Biochemist: The target is a FAS1 domain-containing protein from Bacteroidales: MKKIAKQIKGWMTILIFMLSVSSCIQDNFWYSGVSNGKFDGSLLEYLEAPGHSYNWDSTALMVRHAGEEIVRIFEGNDPDLKEITFFGPTNHSIRRYMLEKGIKRVTDMDPTWCAAQLKRHIVKGKIYRDDVPAGKPATSGAAVGEGGKDYTTLAGNRIHLYTYKTDYNGVAEMGPVTLFGSSLDSPFGVKNFEELASTNIEPNNCVVHSLGYDFTLGNM

The starting nanobody, numbered sequentially along its chain, is: QVQLQESGGGLVQPGGSLRLSCAASGFTVRDHEMNWVRQAPGEGREWVSSISPGGGKTYYADSVKGRFTIARDNVKNTLYLLMDSLKSDDTAVYYCARDAQHDFDEDGDVFSWGQGTQVTVSS

Folding the sequences together gives this model.
């Protein structure tokens, strides 16, 4: 009974939502999930867009919970931040933090802390994957490998980025070119975030690189 | 009503093994990301392991990799944590948690939690 009602409610919600949104939003959904990454809307609109809930609904709520300064940045309404790059913790990153804190709701997190964390994920200016120099993973004992480049966030912490061809079918460097990063100034020491999962998503005036599943919010 | 009930904890010697169970009702375990989290005395909570919807991917904290295995039985609607090579540092209350997959719960809750089961690894 409850599962059937939930299923019916879910279908009706999807149908109503698709009917109440313009065809541009449906096109933007496919772009943001699939081909060229362009999205006609602000970064906040991207995070809240129909069909983005699986990856972004907790992130969007965290942004709104963080307060007016952060919302203004994510809406593209901060006059000093005309273009930004967001290294986005997805729902998985936020939920892992919540599991470790025993937190039930995104809105139970401290809003000042949320704002501080989000600033650690934002770099002024646009950084496309192809703008990032080629590099290599760190060898044992090193904080960073050869190549790549360091970037400073709005919070002043440093992120090291590099592009690398991963392995394919056991053959070295035959995989796709992928963006990797390290948080150099994490409170927990240097933290490598694994392969960035989705790159070059483009809301208006913004580039988004989604962080991989193994990244935990608070480790940047 | 979503309910989670952990069991299978107990006292075990170092190097020993335990199998924890989390019996679920009010939802289908296969449809959700499921998690094990532990809390040692006087410590914060520590994420231990997760299993994806459908079970295609499993994830482990570095502290338990190679020793613990998360699994589920879709027929019994039960989540498991198989713990091998137990150490004193594994002493904790172990909780299972269901991820609702959306913040669209009526109350805004992301997780449903069990009451926990105590694991004690004697020195």
């Amino acid at each position: 009974m409850k599962k059937i009602a939930k299923q019916i409610k879910g279908w009706m919600t999807i149908l109503i939502f698709m009917l109440s949104v313009s065809s541009c939003i449906q096109d933007n959904f496919w772009y943001s999930g699939v081909s060229n990454g362009k999205f006609d809307g602000s970064l906040l609109e991207y995070l809240e867009a129909p069909g983005h809930s699986y990856n972004w609904d907790s992130t969007a709520l965290m942004v709104r919970h963080a307060g007016e300064e952060i919302v203004r940045i994510f809406e593209g309404n901060d006059p000093d931040l005309k273009e930004i790059t967001f290294f986005g913790p997805t729902n998985h990153s936020i939920r892992r933090y919540m599991l470790e804190k025993g937190i039930k709701r995104v809105t139970d997190m401290d809003p000042t802390w949320c704002a501080a964390q989000l600033k650690r994920h934002i770099v002024k200016g646009k950084i496309y994957r192809d703008d990032v120099p080629a590099g290599k993973p760190a060898t044992s004992g090193a904080a960073v490998g050869e190549g790549g480049k360091d970037y400073t966030t709005l919070a002043g912490n440093r992120i090291h980025l590099y592009t690398y061809k991963t392995d394919y079918n056991g053959v070295a460097e035959m995989g796709p070119v992928t963006l990797f990063g390290s948080s150099l100034d994490s409170p927990f020491g240097v933290k490598n975030f694994e392969e960035l999962a989705s790159t070059n998503i483009e809301p208006n005036n913004c580039v988004v690189h989604s962080l991989g599943y193994d990244f935990t919010l608070g480790n940047m | 009503q979503v309910q989670l009930q952990e069991s299978g904890g107990g006292l075990v010697q170092p190097g020993g093994s335990l199998r924890l169970s989390c019996a679920a009702s009010g939802f289908t375990v296969r449809d959700h990301e499921m998690n094990w989290v532990r809390q040692a005395p006087g410590e914060g909570r520590e994420w231990v392991s997760s299993i994806s919807p459908g079970g295609g991917k499993t994830y482990y904290a570095d502290s338990v990799k190679g020793r613990f295995t998360i699994a589920r039985d879709n027929v019994k609607n039960t989540l498991y944590l198989l713990m091998d090579s137990l150490k004193s540092d594994d002493t904790a209350v172990y909780y299972c948690a269901r991820d609702a997959q959306h913040d669209f719960d009526e109350d805004g809750d992301v997780f449903s939690w069990g009451q926990g089961t105590q694991v004690t690894v004697s020195s």

Structural biologist: All the structures and binding effects here come from computation, not measurement.

Biochemist: The binder's Glu33, in CDR1, grazes target His92. How does mutating glutamate 33 to tyrosine alter the interaction?

Structural biologist: The predicted interaction is diminished, so Glu33 stays. The variant has no reliable placement on the target; the added bulk or lost charge may be responsible.

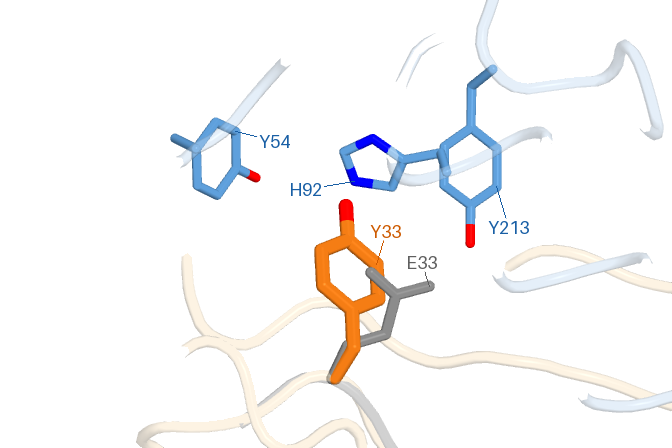
Glutamate 33 to tyrosine, overlaid on the parent pose, with the old side chain gray, the new one orange, and target Tyr54, His92 and Tyr213 blue. These views use one predicted model apiece and draw its polar contacts as dashes; the text goes by what most predictions agree on, which may be fewer bonds.

Biochemist: Neighboring His32 makes no consistent target contact. Does histidine 32 to tyrosine give a weaker or stronger partner?

Structural biologist: Stronger, the prediction suggests, and Tyr32 enters the parent sequence. It makes no consistent contact either, so the contacts leave the gain unexplained.

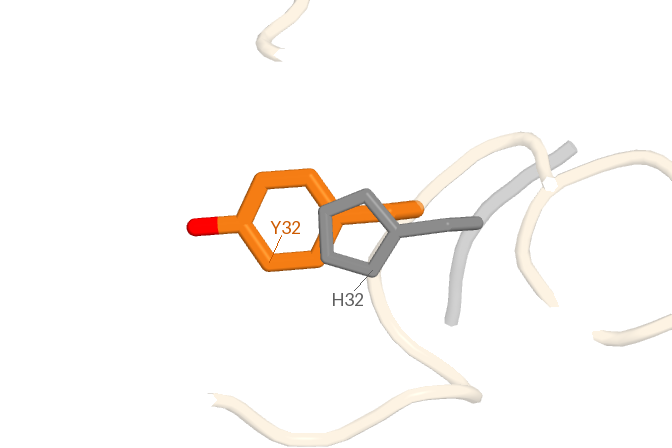
Histidine 32 to tyrosine, with no target residue near enough to draw.

Biochemist: Asn35 in CDR1 rests against target Leu99. After asparagine 35 to glycine, does the binder attach better?

Structural biologist: No, it is predicted to attach far less well, with no dependable pose. Removing the side chain probably sacrifices that packing and may loosen the backbone.

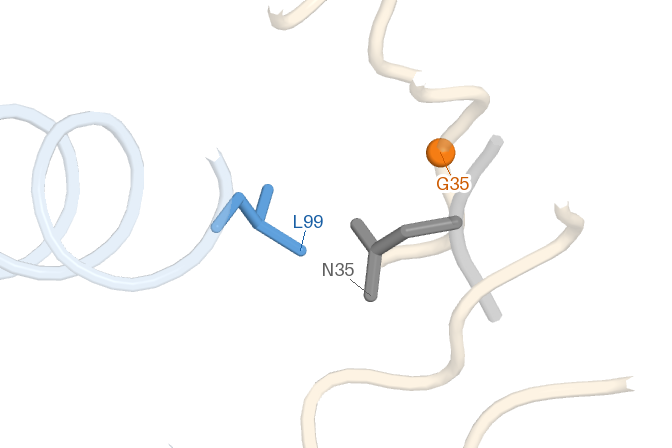
Asparagine 35 to glycine, beside target Leu99.

Biochemist: Ser52 in CDR2 has no regular partner on the target. Suppose I claim that serine 52 to tryptophan improves on the parent sequence. Do you agree?

Structural biologist: I disagree; modelled binding is much worse. No convincing pose emerges, and I suspect the large ring cannot fit there.

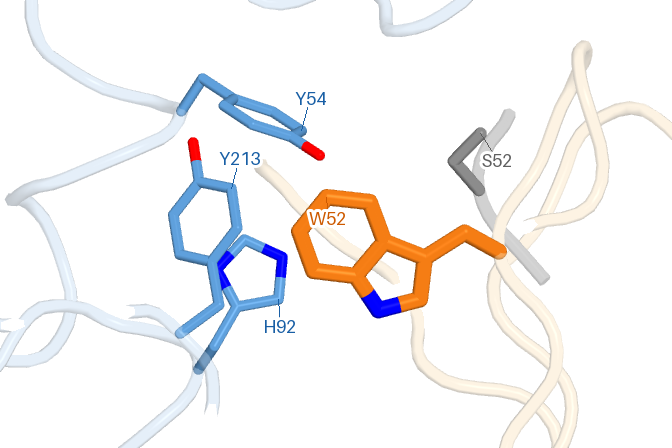
Serine 52 to tryptophan, with target Tyr54, His92 and Tyr213.

Biochemist: His102 in CDR3 brushes target Asp57 and Arg95. Tell me whether histidine 102 to serine, together with serine 52 to threonine, leaves binding better or worse.

Structural biologist: Far better, as computed, and both join the parent sequence. Ser102 hydrogen-bonds to target Asp57, while Thr52 lightly touches target Tyr54 and Tyr213. The binder shifts, giving up some packing on target Arg95, Gly102 and Lys104, but its Glu33 now hydrogen-bonds to target Tyr54 and His92 and lies against Tyr213. A smaller residue at 102 may permit this seating, though neither mutation can be credited alone.

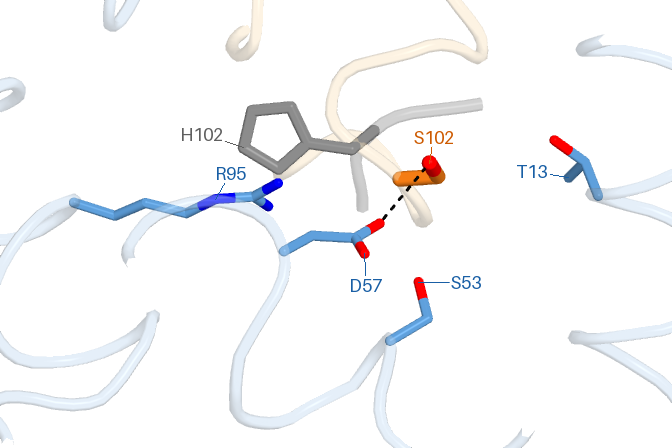
Histidine 102 to serine, with the earlier binder overlaid on the new pose, near target Thr13, Ser53, Asp57 and Arg95.

Biochemist: Asp105 in CDR3 has no lasting target contact. Is the aspartate 105 to asparagine variant a poorer binder?

Structural biologist: Yes, it is predicted to be poorer, so Asp105 stays. Asn105 also lacks a partner, but the pose moves. Binder Val110 gains packing on target Arg95, while hydrogen bonds to target Tyr54, Asp57 and Arg95 disappear. The charge may help position the loop indirectly.

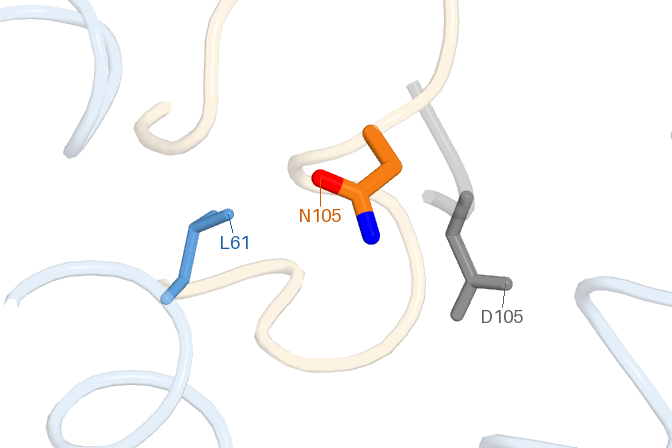
Aspartate 105 to asparagine, with the earlier binder overlaid on the new pose, near target Leu61.

Biochemist: In CDR3, Phe104 lies against target Lys9, while Val110 contacts target Met98 and shares a backbone hydrogen bond with target Lys104. What do phenylalanine 104 to tyrosine and valine 110 to leucine together do to the interaction?

Structural biologist: The computed interaction is enhanced, and both are carried forward. Tyr104 skims target Leu61. Leu110 keeps valine's contacts and adds packing against target Arg95, and binder Gly108 gains a backbone hydrogen bond to target Arg105. Leucine's longer reach may fill the space better, but this pair does not separate the two effects.

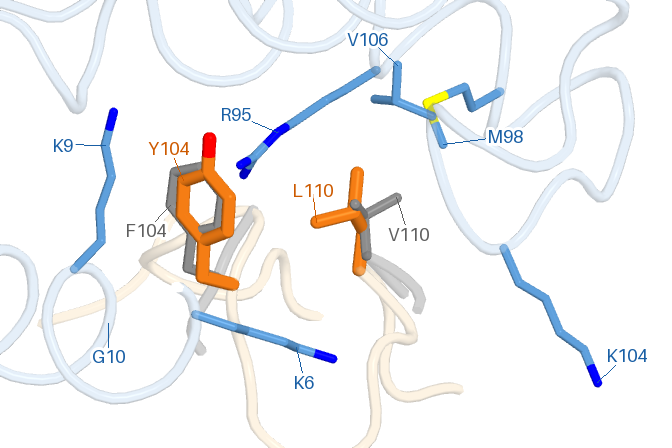
Phenylalanine 104 to tyrosine and valine 110 to leucine, with target residues including Lys9, Arg95, Met98 and Lys104.

Biochemist: Asp99 in CDR3 forms a salt bridge with target Arg95; Gly55 in CDR2 makes no persistent contact. Do glycine 55 to serine and aspartate 99 to leucine make a weaker or stronger partner?

Structural biologist: Much weaker, by prediction. Ser55 finds no partner, and Leu99 meets Arg95 without pairing with its charge. Binder Glu33 loses its hydrogen bonds to target Tyr54 and His92, and binder Pro53 comes off Tyr54. The missing salt bridge is the likelier cause, although Ser55 could contribute.

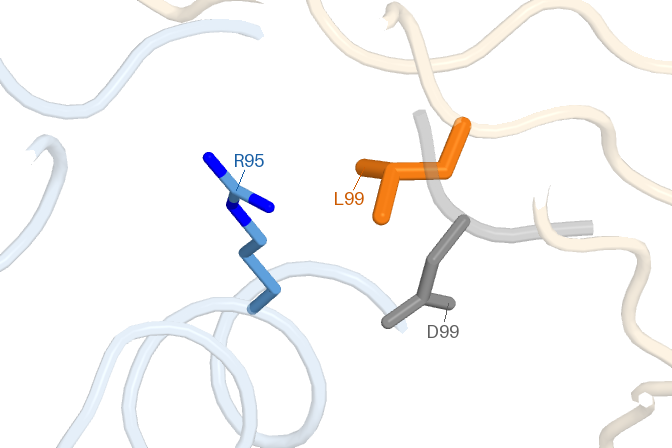
Aspartate 99 to leucine, beside target Arg95.

Biochemist: Gly108 in CDR3 bonds through its backbone to target Arg105. Does the binder attach better after glycine 108 to glutamate?

Structural biologist: No, it is expected to attach about as before, so glycine remains. The pose shifts, Glu108 only brushes Arg105, and binder Asp103 loses a hydrogen bond to the backbone of target Ser58. No salt bridge forms, though general charge attraction might offset the losses.

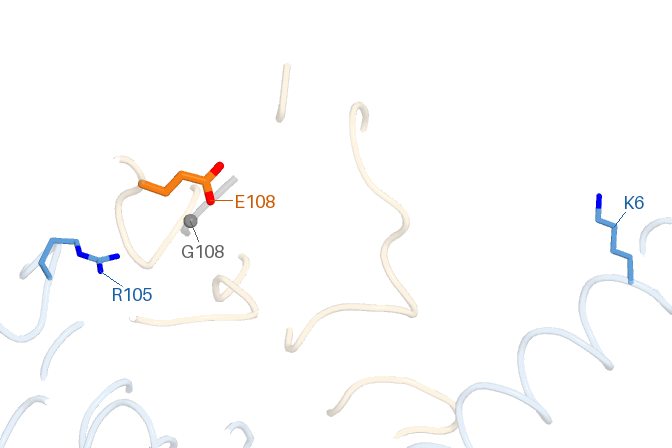
Glycine 108 to glutamate, with target Lys6 and Arg105.

Biochemist: In the current parent sequence, Ser102 makes only glancing contact with target Asp57 and Arg95. My claim is that serine 102 to tryptophan binds better. Agree or disagree?

Structural biologist: Disagree; predicted binding is far worse. Trp102 holds no steady contact, and the binder moves. Its Glu33 hydrogen bond and Pro53 packing with target Tyr54 are lost, as is the backbone hydrogen bond from its Ala100 to target Arg95. Bulk here probably prevents the seating that serine allows.

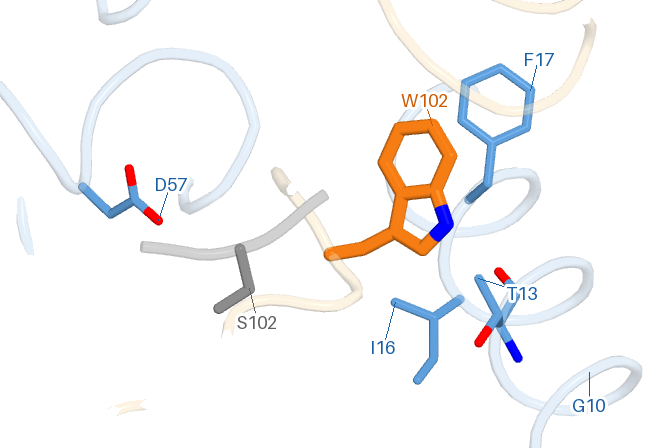
Serine 102 to tryptophan, with target residues including Thr13, Ile16, Phe17 and Asp57.

Biochemist: Asp31 in CDR1 has no stable contact, while binder Leu110 sits against target Arg95 and Met98 and pairs with the Lys104 backbone. Is binding better or worse with aspartate 31 to methionine plus leucine 110 to valine?

Structural biologist: Worse, in the model. Met31 gains no contact and Val110 keeps the same partners, so the contacts offer no clear explanation. A preference for leucine fits both variants that exchange it with valine, but each includes a second mutation.

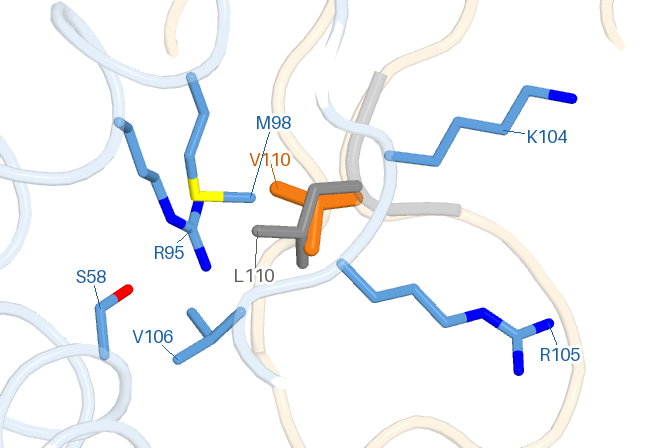
Leucine 110 to valine, with target residues including Arg95, Met98 and Lys104.

Biochemist: Starting from those Leu110 contacts and the bond from binder Gly108 to target Arg105, do glycine 108 to threonine and leucine 110 to proline give a poorer binder?

Structural biologist: Yes, a far poorer one is predicted. Thr108 grazes target Lys104 and Arg105, and Pro110 retains only the Arg95 packing. The pose shifts, bringing binder Tyr59 against target Asp214 but breaking hydrogen bonds to target Tyr54 and Arg95. Proline has no backbone NH to donate, which plausibly explains the lost pairing with Lys104; threonine may also strain the loop.

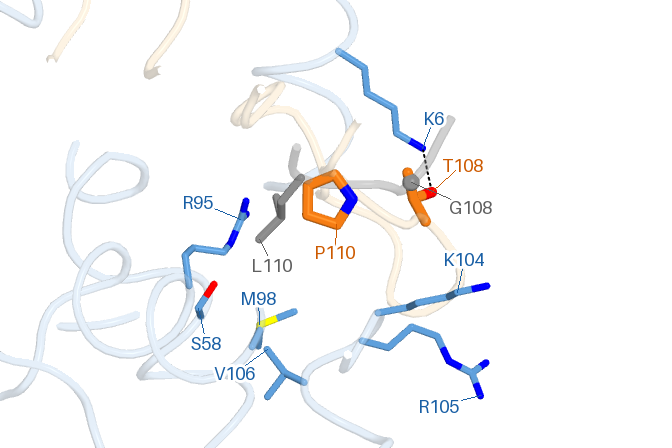
Glycine 108 to threonine and leucine 110 to proline, with target residues including Arg95, Met98, Lys104 and Arg105.

Biochemist: Ser50 in CDR2 touches and hydrogen-bonds to target Tyr213, and Asp107 in CDR3 just reaches target Arg105. How do serine 50 to threonine and aspartate 107 to threonine change the interaction?

Structural biologist: The modelled interaction is greatly diminished. Thr50 keeps the packing but loses the hydrogen bond. In a shifted pose, CDR3 gains contacts, including a Thr107 backbone bond to Arg105, yet binder Glu33 and Ala100 lose their bonds to target Tyr54 and Arg95, respectively. The extra methyl at 50 may crowd Tyr213, though either mutation could be responsible.

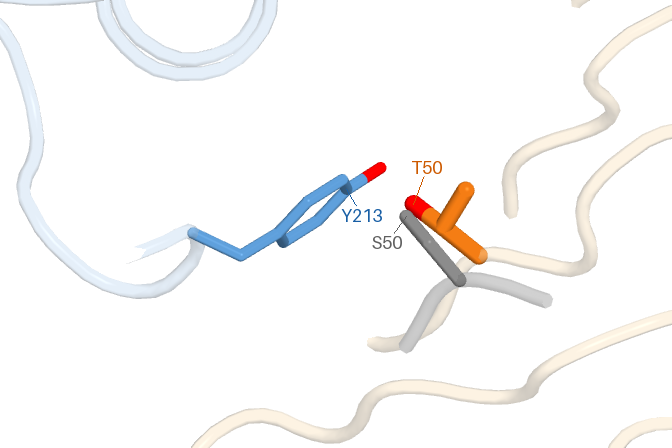
Serine 50 to threonine, beside target Tyr213.

Biochemist: Binder Glu33 hydrogen-bonds to target Tyr54, His92 and Tyr213, and binder Asp99 pairs with target Arg95. Do glutamate 33 to glutamine and aspartate 99 to alanine yield a weaker or stronger partner?

Structural biologist: Far weaker, the prediction indicates. Gln33 bonds to Arg95 instead of those three partners, and Ala99 merely rests against that arginine. Hydrogen bonds to target Ser58 and Arg105 also go. Removing two negative charges near Arg95 probably hurts, but their shares cannot be separated.

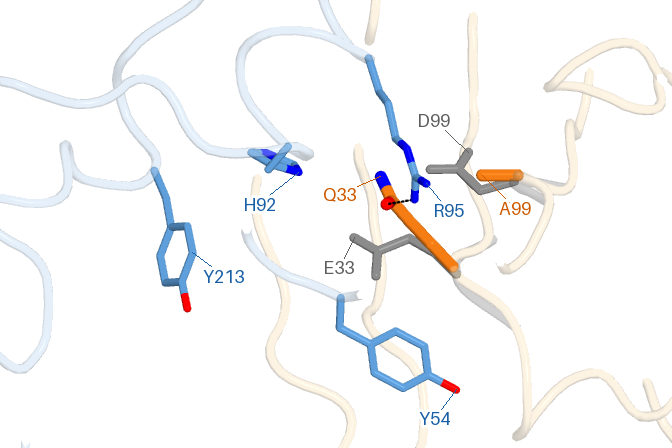
Glutamate 33 to glutamine and aspartate 99 to alanine, with target Tyr54, His92, Arg95 and Tyr213.

Biochemist: Which variant ranks best overall?

Structural biologist: The one carrying Tyr32, Thr52, Ser102, Tyr104 and Leu110, which has a confidently modelled interface and far better predicted binding than the start: QVQLQESGGGLVQPGGSLRLSCAASGFTVRDYEMNWVRQAPGEGREWVSSITPGGGKTYYADSVKGRFTIARDNVKNTLYLLMDSLKSDDTAVYYCARDAQSDYDEDGDLFSWGQGTQVTVSS

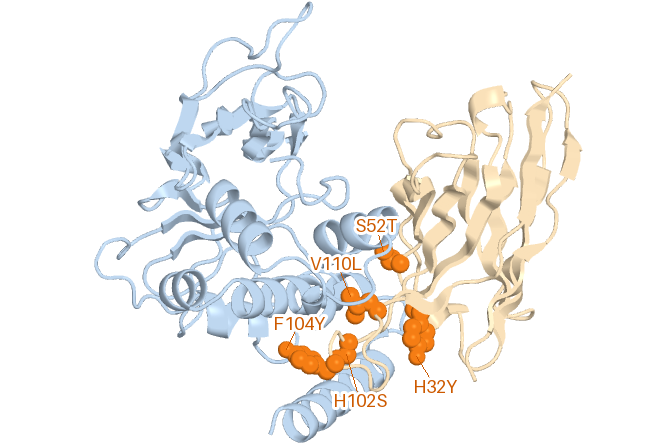
The final complex, with the target pale blue, the binder pale orange, and side chains that differ from the start as orange spheres.

Biochemist: What does this target want from a binder?

Structural biologist: The predictions favor well-placed acidic side chains: Glu33 for target Tyr54, His92 and Tyr213, Asp99 and Asp103 for target Arg95, and Asp109 for target Arg105. They also favor covering the target helix from Arg95 to Glu100 with the binder's Asn35 and its hydrophobic Val37, Trp47, Leu110, Phe111 and Trp113. Several of these positions are never varied, so their roles rest on modelled contacts alone.

Small polar residues appear to suit binder positions 50, 52 and 102, and position 110 seems to need a backbone able to pair with target Lys104. The predictions argue against tryptophan at 52 or 102, tyrosine at 33, glycine at 35 and asparagine at 105. With less certainty, because the mutations come in pairs, they also disfavor proline at 110 and an uncharged residue at 99.